Q: The target is sulfur reduction protein DsrE from the TACK group: METLTIIVNGAPYGDEQVWNALRLATASISASIGMAVNVFLLGDSVSAAKKGQKTPEGYYNLEKMLRDLLANGAKVAACGTCLNSRAIPKEDLIEGIELGTMLKLAGWIKESTKVLSF

The starting antibody Fv, numbered sequentially along each chain, is: VH: EVQLVQSGAEVKKPGESLKISCKGSGYTSTSGSIGWVRQMPGKGLEWMGIIFPGRSYTRYSPSFQGQVTISADKSITTAYLQWSSLKASDTAMYYCARFSVKNNEFSIHWGQGTLVTVSS VL: DIVMTQTPLSSPVTLGQPASISCRSSQSLLNSLGITMLYWLQQRPGQPPRLLIYEASKRASGVPDRFSGSGAGTDFTLKISRVEAEDVGVYYCMQGYNLTSTFGGGTKVEIK

Predicted complex (target, then binder):
Amino acid sequence: METLTIIVNGAPYGDEQVWNALRLATASISASIGMAVNVFLLGDSVSAAKKGQKTPEGYYNLEKMLRDLLANGAKVAACGTCLNSRAIPKEDLIEGIELGTMLKLAGWIKESTKVLSF
Amino acid sequence: EVQLVQSGAEVKKPGESLKISCKGSGYTSTSGSIGWVRQMPGKGLEWMGIIFPGRSYTRYSPSFQGQVTISADKSITTAYLQWSSLKASDTAMYYCARFSVKNNEFSIHWGQGTLVTVSS
Amino acid sequence: DIVMTQTPLSSPVTLGQPASISCRSSQSLLNSLGITMLYWLQQRPGQPPRLLIYEASKRASGVPDRFSGSGAGTDFTLKISRVEAEDVGVYYCMQGYNLTSTFGGGTKVEIK
Repeated sequence: METLTIIVNGAPYGDEQVWNALRLATASISASIGMAVNVFLLGDSVSAAKKGQKTPEGYYNLEKMLRDLLANGAKVAACGTCLNSRAIPKEDLIEGIELGTMLKLAGWIKESTKVLSF
Repeated sequence: EVQLVQSGAEVKKPGESLKISCKGSGYTSTSGSIGWVRQMPGKGLEWMGIIFPGRSYTRYSPSFQGQVTISADKSITTAYLQWSSLKASDTAMYYCARFSVKNNEFSIHWGQGTLVTVSS
Repeated sequence: DIVMTQTPLSSPVTLGQPASISCRSSQSLLNSLGITMLYWLQQRPGQPPRLLIYEASKRASGVPDRFSGSGAGTDFTLKISRVEAEDVGVYYCMQGYNLTSTFGGGTKVEIK
């Protein structure tokens, strides 16, 4: 089984790292590629897990991308320590995003065939 | 060459169970996906669901959720469509399809179809 | 579910004349990769479907250049510049957004 774990570190909307990570996740989980996909949000990227994101018309929206990935069976986790440090409570997260730990990430890495970091 | 070969035509009575198959070749059984499509006599195409054997993941169309079971056996590169209790309205042609990308070109490979006739 | 509305239901065409088929989706088919997840299929009598167009406008391998697709967002068109006898069949639009495929109702192309 081909499983891709993507570790995301970049700041949402501060650069394109989160956007490109989610674009790769979207392509990887597609019907023609068919990989299992795990997305683990670390550091500043955990802010992408918040619901209620509003972007200008024509601009990408990371909440929409994450909701689409979850709907297609991707697993998404946000580092619990990183969320706490940023005062982001669990009720502010997009539905379906899991609280992540280093143990969860290590387990995902162990079970994955490919691991990438952004 | 990717090929999909489906099991033969079936004549069944209402209430009987049925499992039809779609055997693939020319690709790795854990890659990509297999979809199932229904075509009722004289009608259009209807998406039933899709399975990703490498992910053990299946997605159904809402109108088929709970009506059929889609499964796969990776060891023999075969996908299945299964009914626990057939109805006359299940009379149709059933196709399997594989979605793939090779050399930056998208393609869909289709099975030849399996005609299922359910009548008393 | 994304609803695909296809018109006309039937398109009788004089041999050598053009045909045009329209498809409308209930939402945009542009995904986060900037790809429009719209496909056109042909089903000749007694045969399985065949891919003609993917990504709204790209011809699949082996598809003659008399077939062209266009459109963006929610409105799409398949054109056959000069209908040949082998083009008789039913044409379907299909969306592949978020793995939840759906089909239009089909357009029967026939020679009159």

A: All structures here are computer models, and the binding effects are predicted from them rather than measured.

Q: What do VH Y57→F, VH F99→Y and VL N98→Y do together?

A: Predicted binding hardly changes, so the starting Fv remains the working design. VH F57 still meets target G73 but leaves N72, and VH Y99 keeps target A31 but not S32. VL Y98 retains the hydrogen bond to target D68, trading the one to N72 for contact with A71.

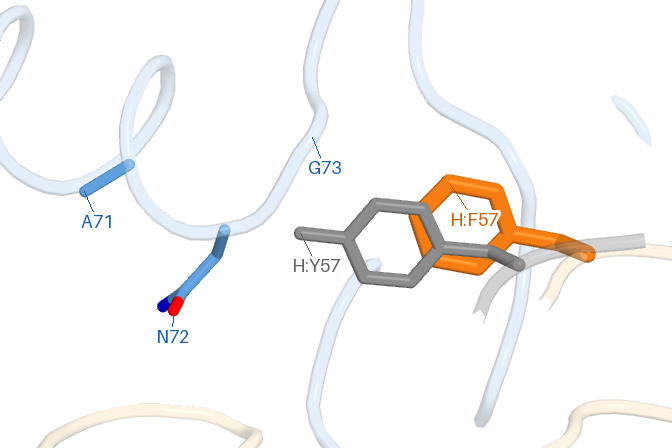
VH Y57→F, with the old side chain gray, the new one orange, and target A71, N72 and G73 blue. Here and below, any dashes link polar atoms that lie close in one sampled model; a bond that most other predictions lack is treated as absent in the text.

Q: And VH S100→A?

A: It is expected to be neutral and is not kept. Either side chain only grazes target S32, and an added backbone hydrogen bond between VH S33 and target A31 brings no evident benefit.

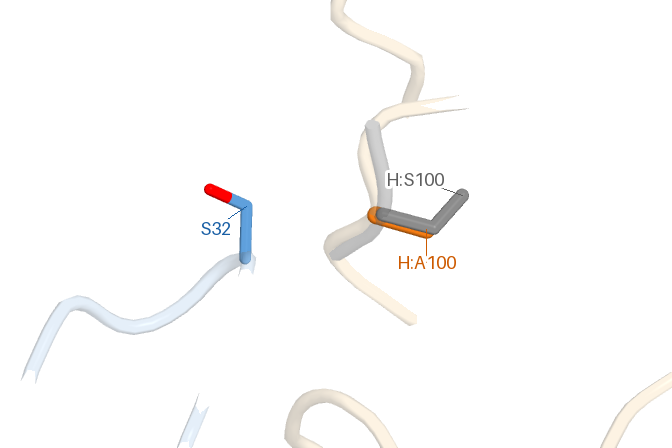
VH S100→A beside target S32.

Q: How does a mutant with VH R55→N, VH Y57→F and VL Y97→L fare?

A: It is predicted to bind more weakly and is dropped. The shorter VH N55 touches target M1 and A36, giving up I29, G34, M35 and a hydrogen bond to N72's backbone. VL L97, lacking a hydroxyl, loses the bond to target K64, while VH F57 keeps tyrosine's contacts. No single substitution can be blamed.

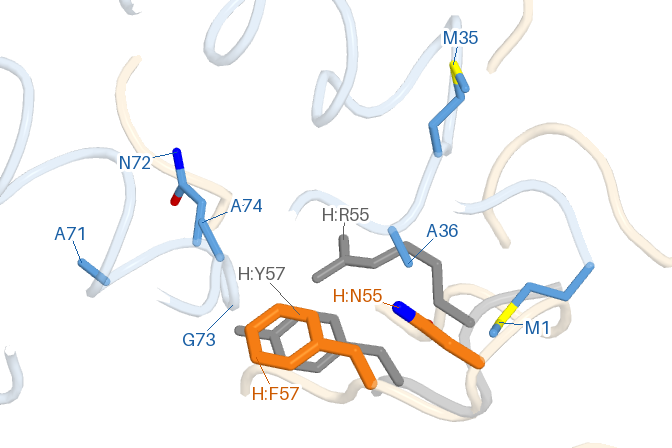
VH R55→N and Y57→F near target M1, M35, A36, N72 and G73.

Q: What about VH F106→R?

A: Binding should stay about the same in the model, so phenylalanine remains. Arginine turns a faint contact with target S32 into a hydrogen bond, perhaps gaining no more than it pays to shed water.

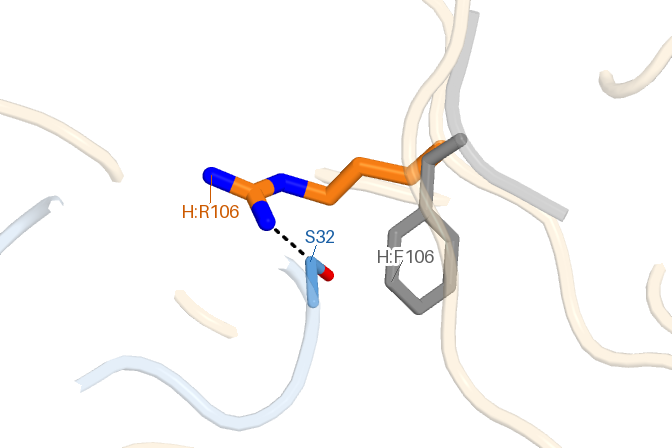
VH F106→R beside target S32.

Q: Suppose the substitutions are VH P53→S, VH S100→D and VL N98→H?

A: They are expected to help, and this mutant becomes the working design. VH S53 newly brushes target M1 and G34, VH D100 still only grazes target S32, and VL H98 loses asparagine's hydrogen bonds to target D68 and N72.

The gain may come from rearranged nonpolar packing. VH I50 now meets target A31, while VH F52 leaves that alanine and takes over target I29 and M35 from VH R55. Which substitution is responsible is unresolved.

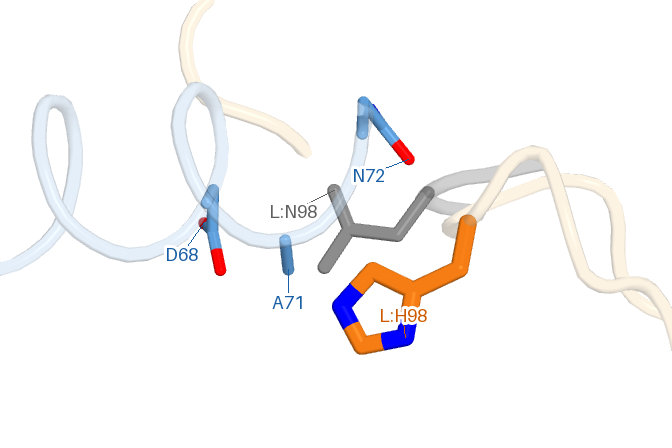
VL N98→H with target D68, A71 and N72.

Q: From there, what do VH F52→K, VH Y57→F and VL A56→V do?

A: Much weaker binding is predicted, so none is kept. VH F52's ring lies against target I29, G34 and M35, whereas lysine offers only a hydrogen bond to I29's backbone. In the working design, VH Y57 reaches target I29 and A36 and bonds to the backbones of N72 and G73; phenylalanine loses these interactions. VL position 56 has no stable contact either way.

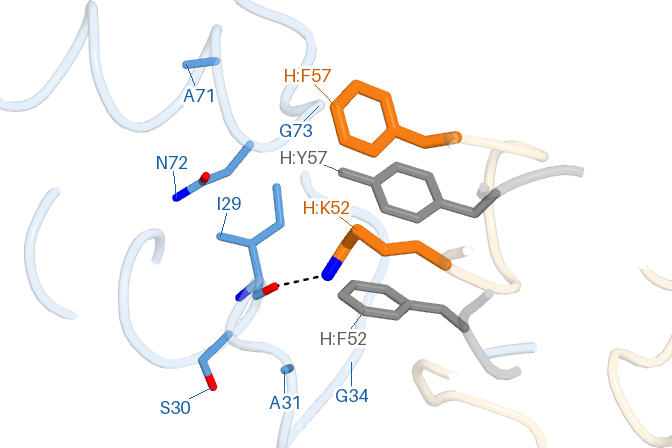
VH F52→K and Y57→F near target I29, G34, N72 and G73.

Q: And VH F52→K with VH R55→N and VH F99→Y?

A: This set is expected to hurt greatly and is discarded. The mutant cannot be placed reliably on the target, so its contacts are unknown. VH R55 has no firm partner in the working design, which makes the changes to VH F52, against target I29, and VH F99, against target A31, likelier causes.

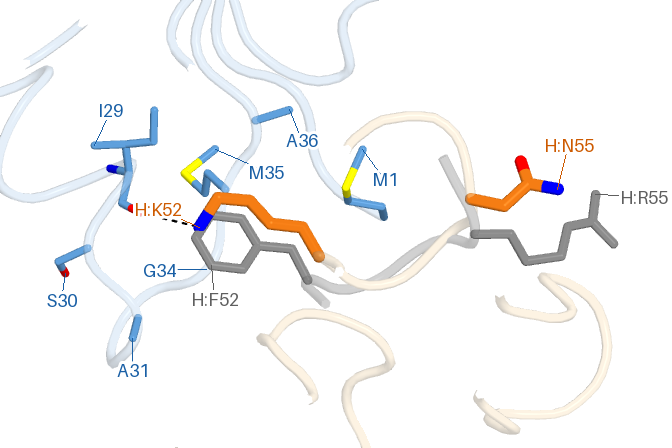
VH F52→K and R55→N with target I29, G34, M35 and A36.

Q: What does VL L99→I do alone?

A: The mutant is predicted to bind more weakly, so leucine stays. Isoleucine preserves the contact and backbone hydrogen bond with target N72 but loses A31. VH I50 also loses target A31, and VH F52 loses target I29 and M35. Branching closer to the backbone may unsettle the fit across both chains.

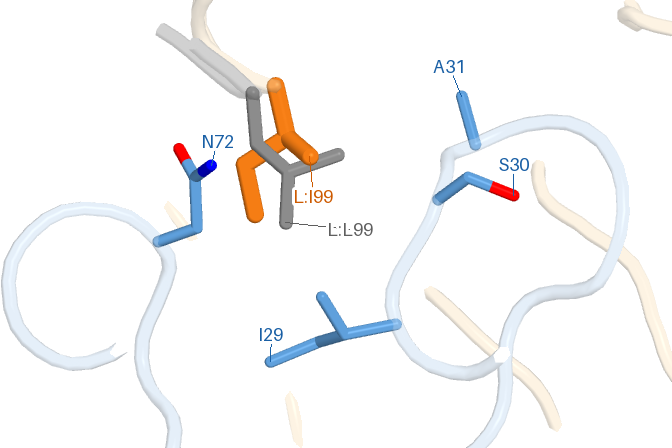
VL L99→I among target I29, S30, A31 and N72.

Q: How about VH F52→L, VL Y97→M and VL L99→K?

A: Together they are expected to hurt badly, and the working design stands. No dependable binding geometry emerges. Plausibly, the mutant misses VH F52's broad ring and VL Y97's hydrogen bonds to target K64 and D68, while VL K99 brings charge to the nonpolar contact with target A31.

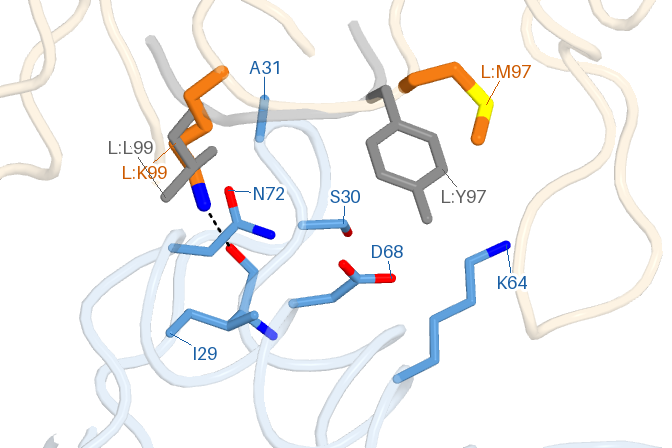
VL L99→K and Y97→M with target A31, K64, D68 and N72.

Q: What happens with VH V101→L, VH S107→E and VL H98→N?

A: Predicted binding weakens, and the set is left behind. VH V101 rests against target S32, but the larger leucine only skims S32 and I33. VH position 107 stays out of contact, and restoring VL N98 does not restore its original hydrogen bonds. Neighboring interactions also go, including VH I50 with target A31 and VH Y57's bond to target N72. The individual effects cannot be separated.

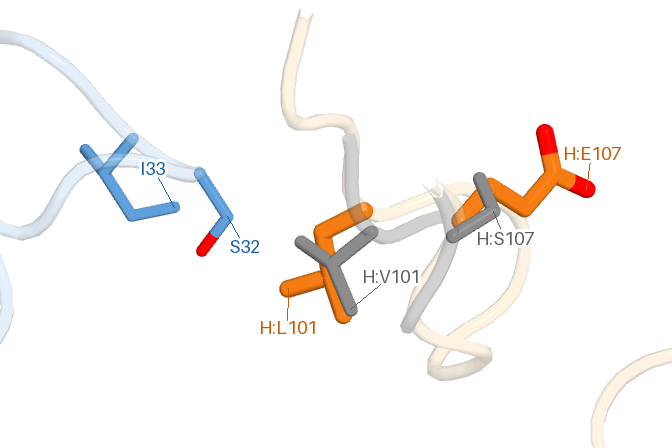
VH V101→L and S107→E with target S32 and I33.

Q: And VH Y57→M?

A: This mutant is predicted to bind more tightly and becomes the working design. Methionine keeps target I29 and G73 but gives up A36 and the hydrogen bonds to the N72 and G73 backbones. Those losses do not explain a gain; perhaps a flexible, nonpolar side chain fits this surface more comfortably than a rigid ring.

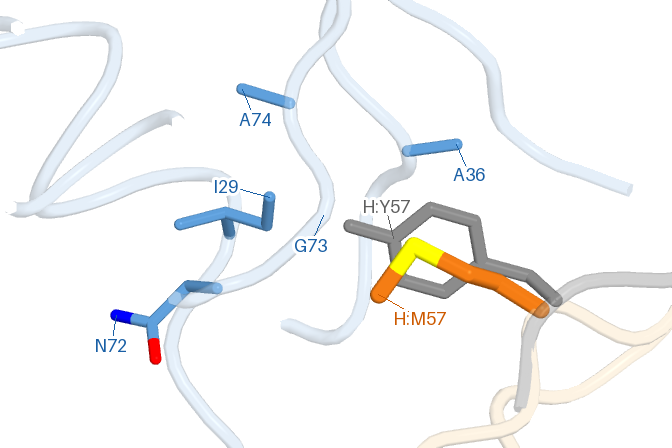
VH Y57→M near target I29, A36, N72 and G73.

Q: What is the effect of VH R59→K, VH F99→K and VL L99→D?

A: They are expected to hurt severely and are not carried forward. In the working design, VH R59 bonds to target A71's backbone and lies along N72 and G73, while VH F99 and VL L99 both touch target A31. The mutant's placement is too uncertain to assign contacts, but burying charges around that alanine's methyl group would probably be costly.

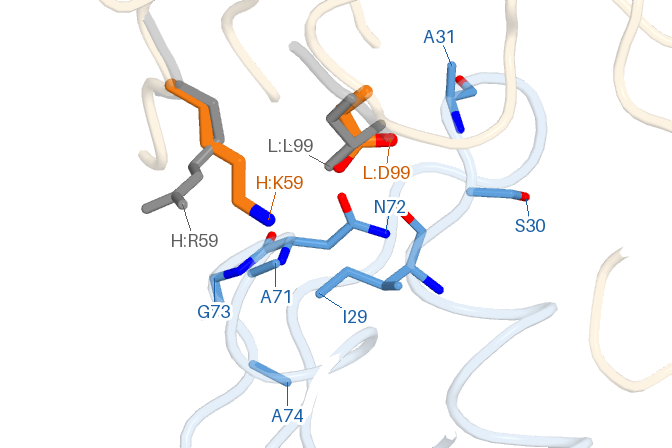
VL L99→D and VH R59→K, overlaid on the earlier design's pose, near target A31, A71, N72 and G73.

Q: What about VH F52→K by itself?

A: It is predicted to bind far more weakly, so phenylalanine is retained. Lysine still touches target I29 and G34 and adds hydrogen bonds to the I29 and S30 backbones, but loses M35. These bonds apparently cannot repay exchanging an aromatic face for a charge. This substitution could also account for much of the loss in the earlier mutants carrying it.

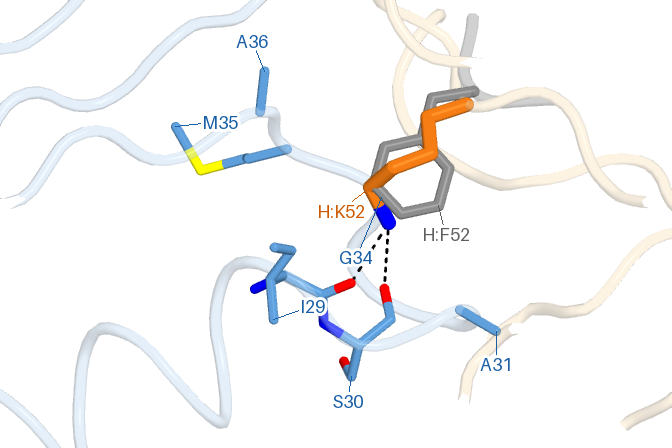
VH F52→K among target I29, S30, G34 and M35.

Q: And VH N104→D?

A: It is expected to hurt and is not adopted. Neither residue holds a stable contact with the target. Interactions even appear elsewhere, including a salt bridge from VH R55 to target E111, so the contacts leave this result unexplained.

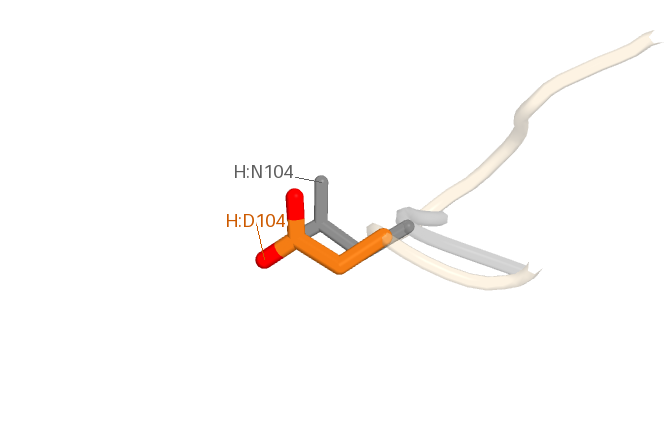
Close-up of VH N104→D.

Q: Which design comes out best overall?

A: The one carrying VH P53→S, VH Y57→M, VH S100→D and VL N98→H. It is predicted to bind much more tightly than the start, with moderate confidence in its modelled interface.

Its sequence is: VH: EVQLVQSGAEVKKPGESLKISCKGSGYTSTSGSIGWVRQMPGKGLEWMGIIFSGRSMTRYSPSFQGQVTISADKSITTAYLQWSSLKASDTAMYYCARFDVKNNEFSIHWGQGTLVTVSS VL: DIVMTQTPLSSPVTLGQPASISCRSSQSLLNSLGITMLYWLQQRPGQPPRLLIYEASKRASGVPDRFSGSGAGTDFTLKISRVEAEDVGVYYCMQGYHLTSTFGGGTKVEIK

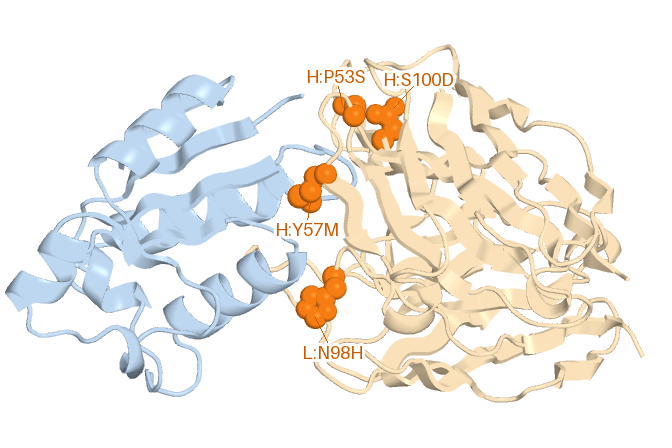
The final complex, with the target pale blue, the binder pale orange and side chains that differ from the start as orange spheres.

Q: What does this target want from a binder?

A: The predictions favor well-fitted nonpolar side chains over the target's stretch from I29 to M35. Single substitutions give the clearest evidence: phenylalanine over lysine at VH 52, methionine over tyrosine at VH 57, and leucine over isoleucine at VL 99. VH I50 and F99 help surround target A31, VH V101 meets target S32, and VL L33 covers the target helix at R23, T26 and A27.

Around that patch, the favored design keeps hydrogen bonds from VH S33 and R59 to the target backbone at A31 and A71, and from VL Y97 to target K64 and D68, though their separate worth is untested.

The predictions argue against charge at VH 52, aspartate at VH 104 and, from combined substitutions only, charge at position 99 of either chain. They favor preserving the nonpolar fit over trading it for extra hydrogen bonds.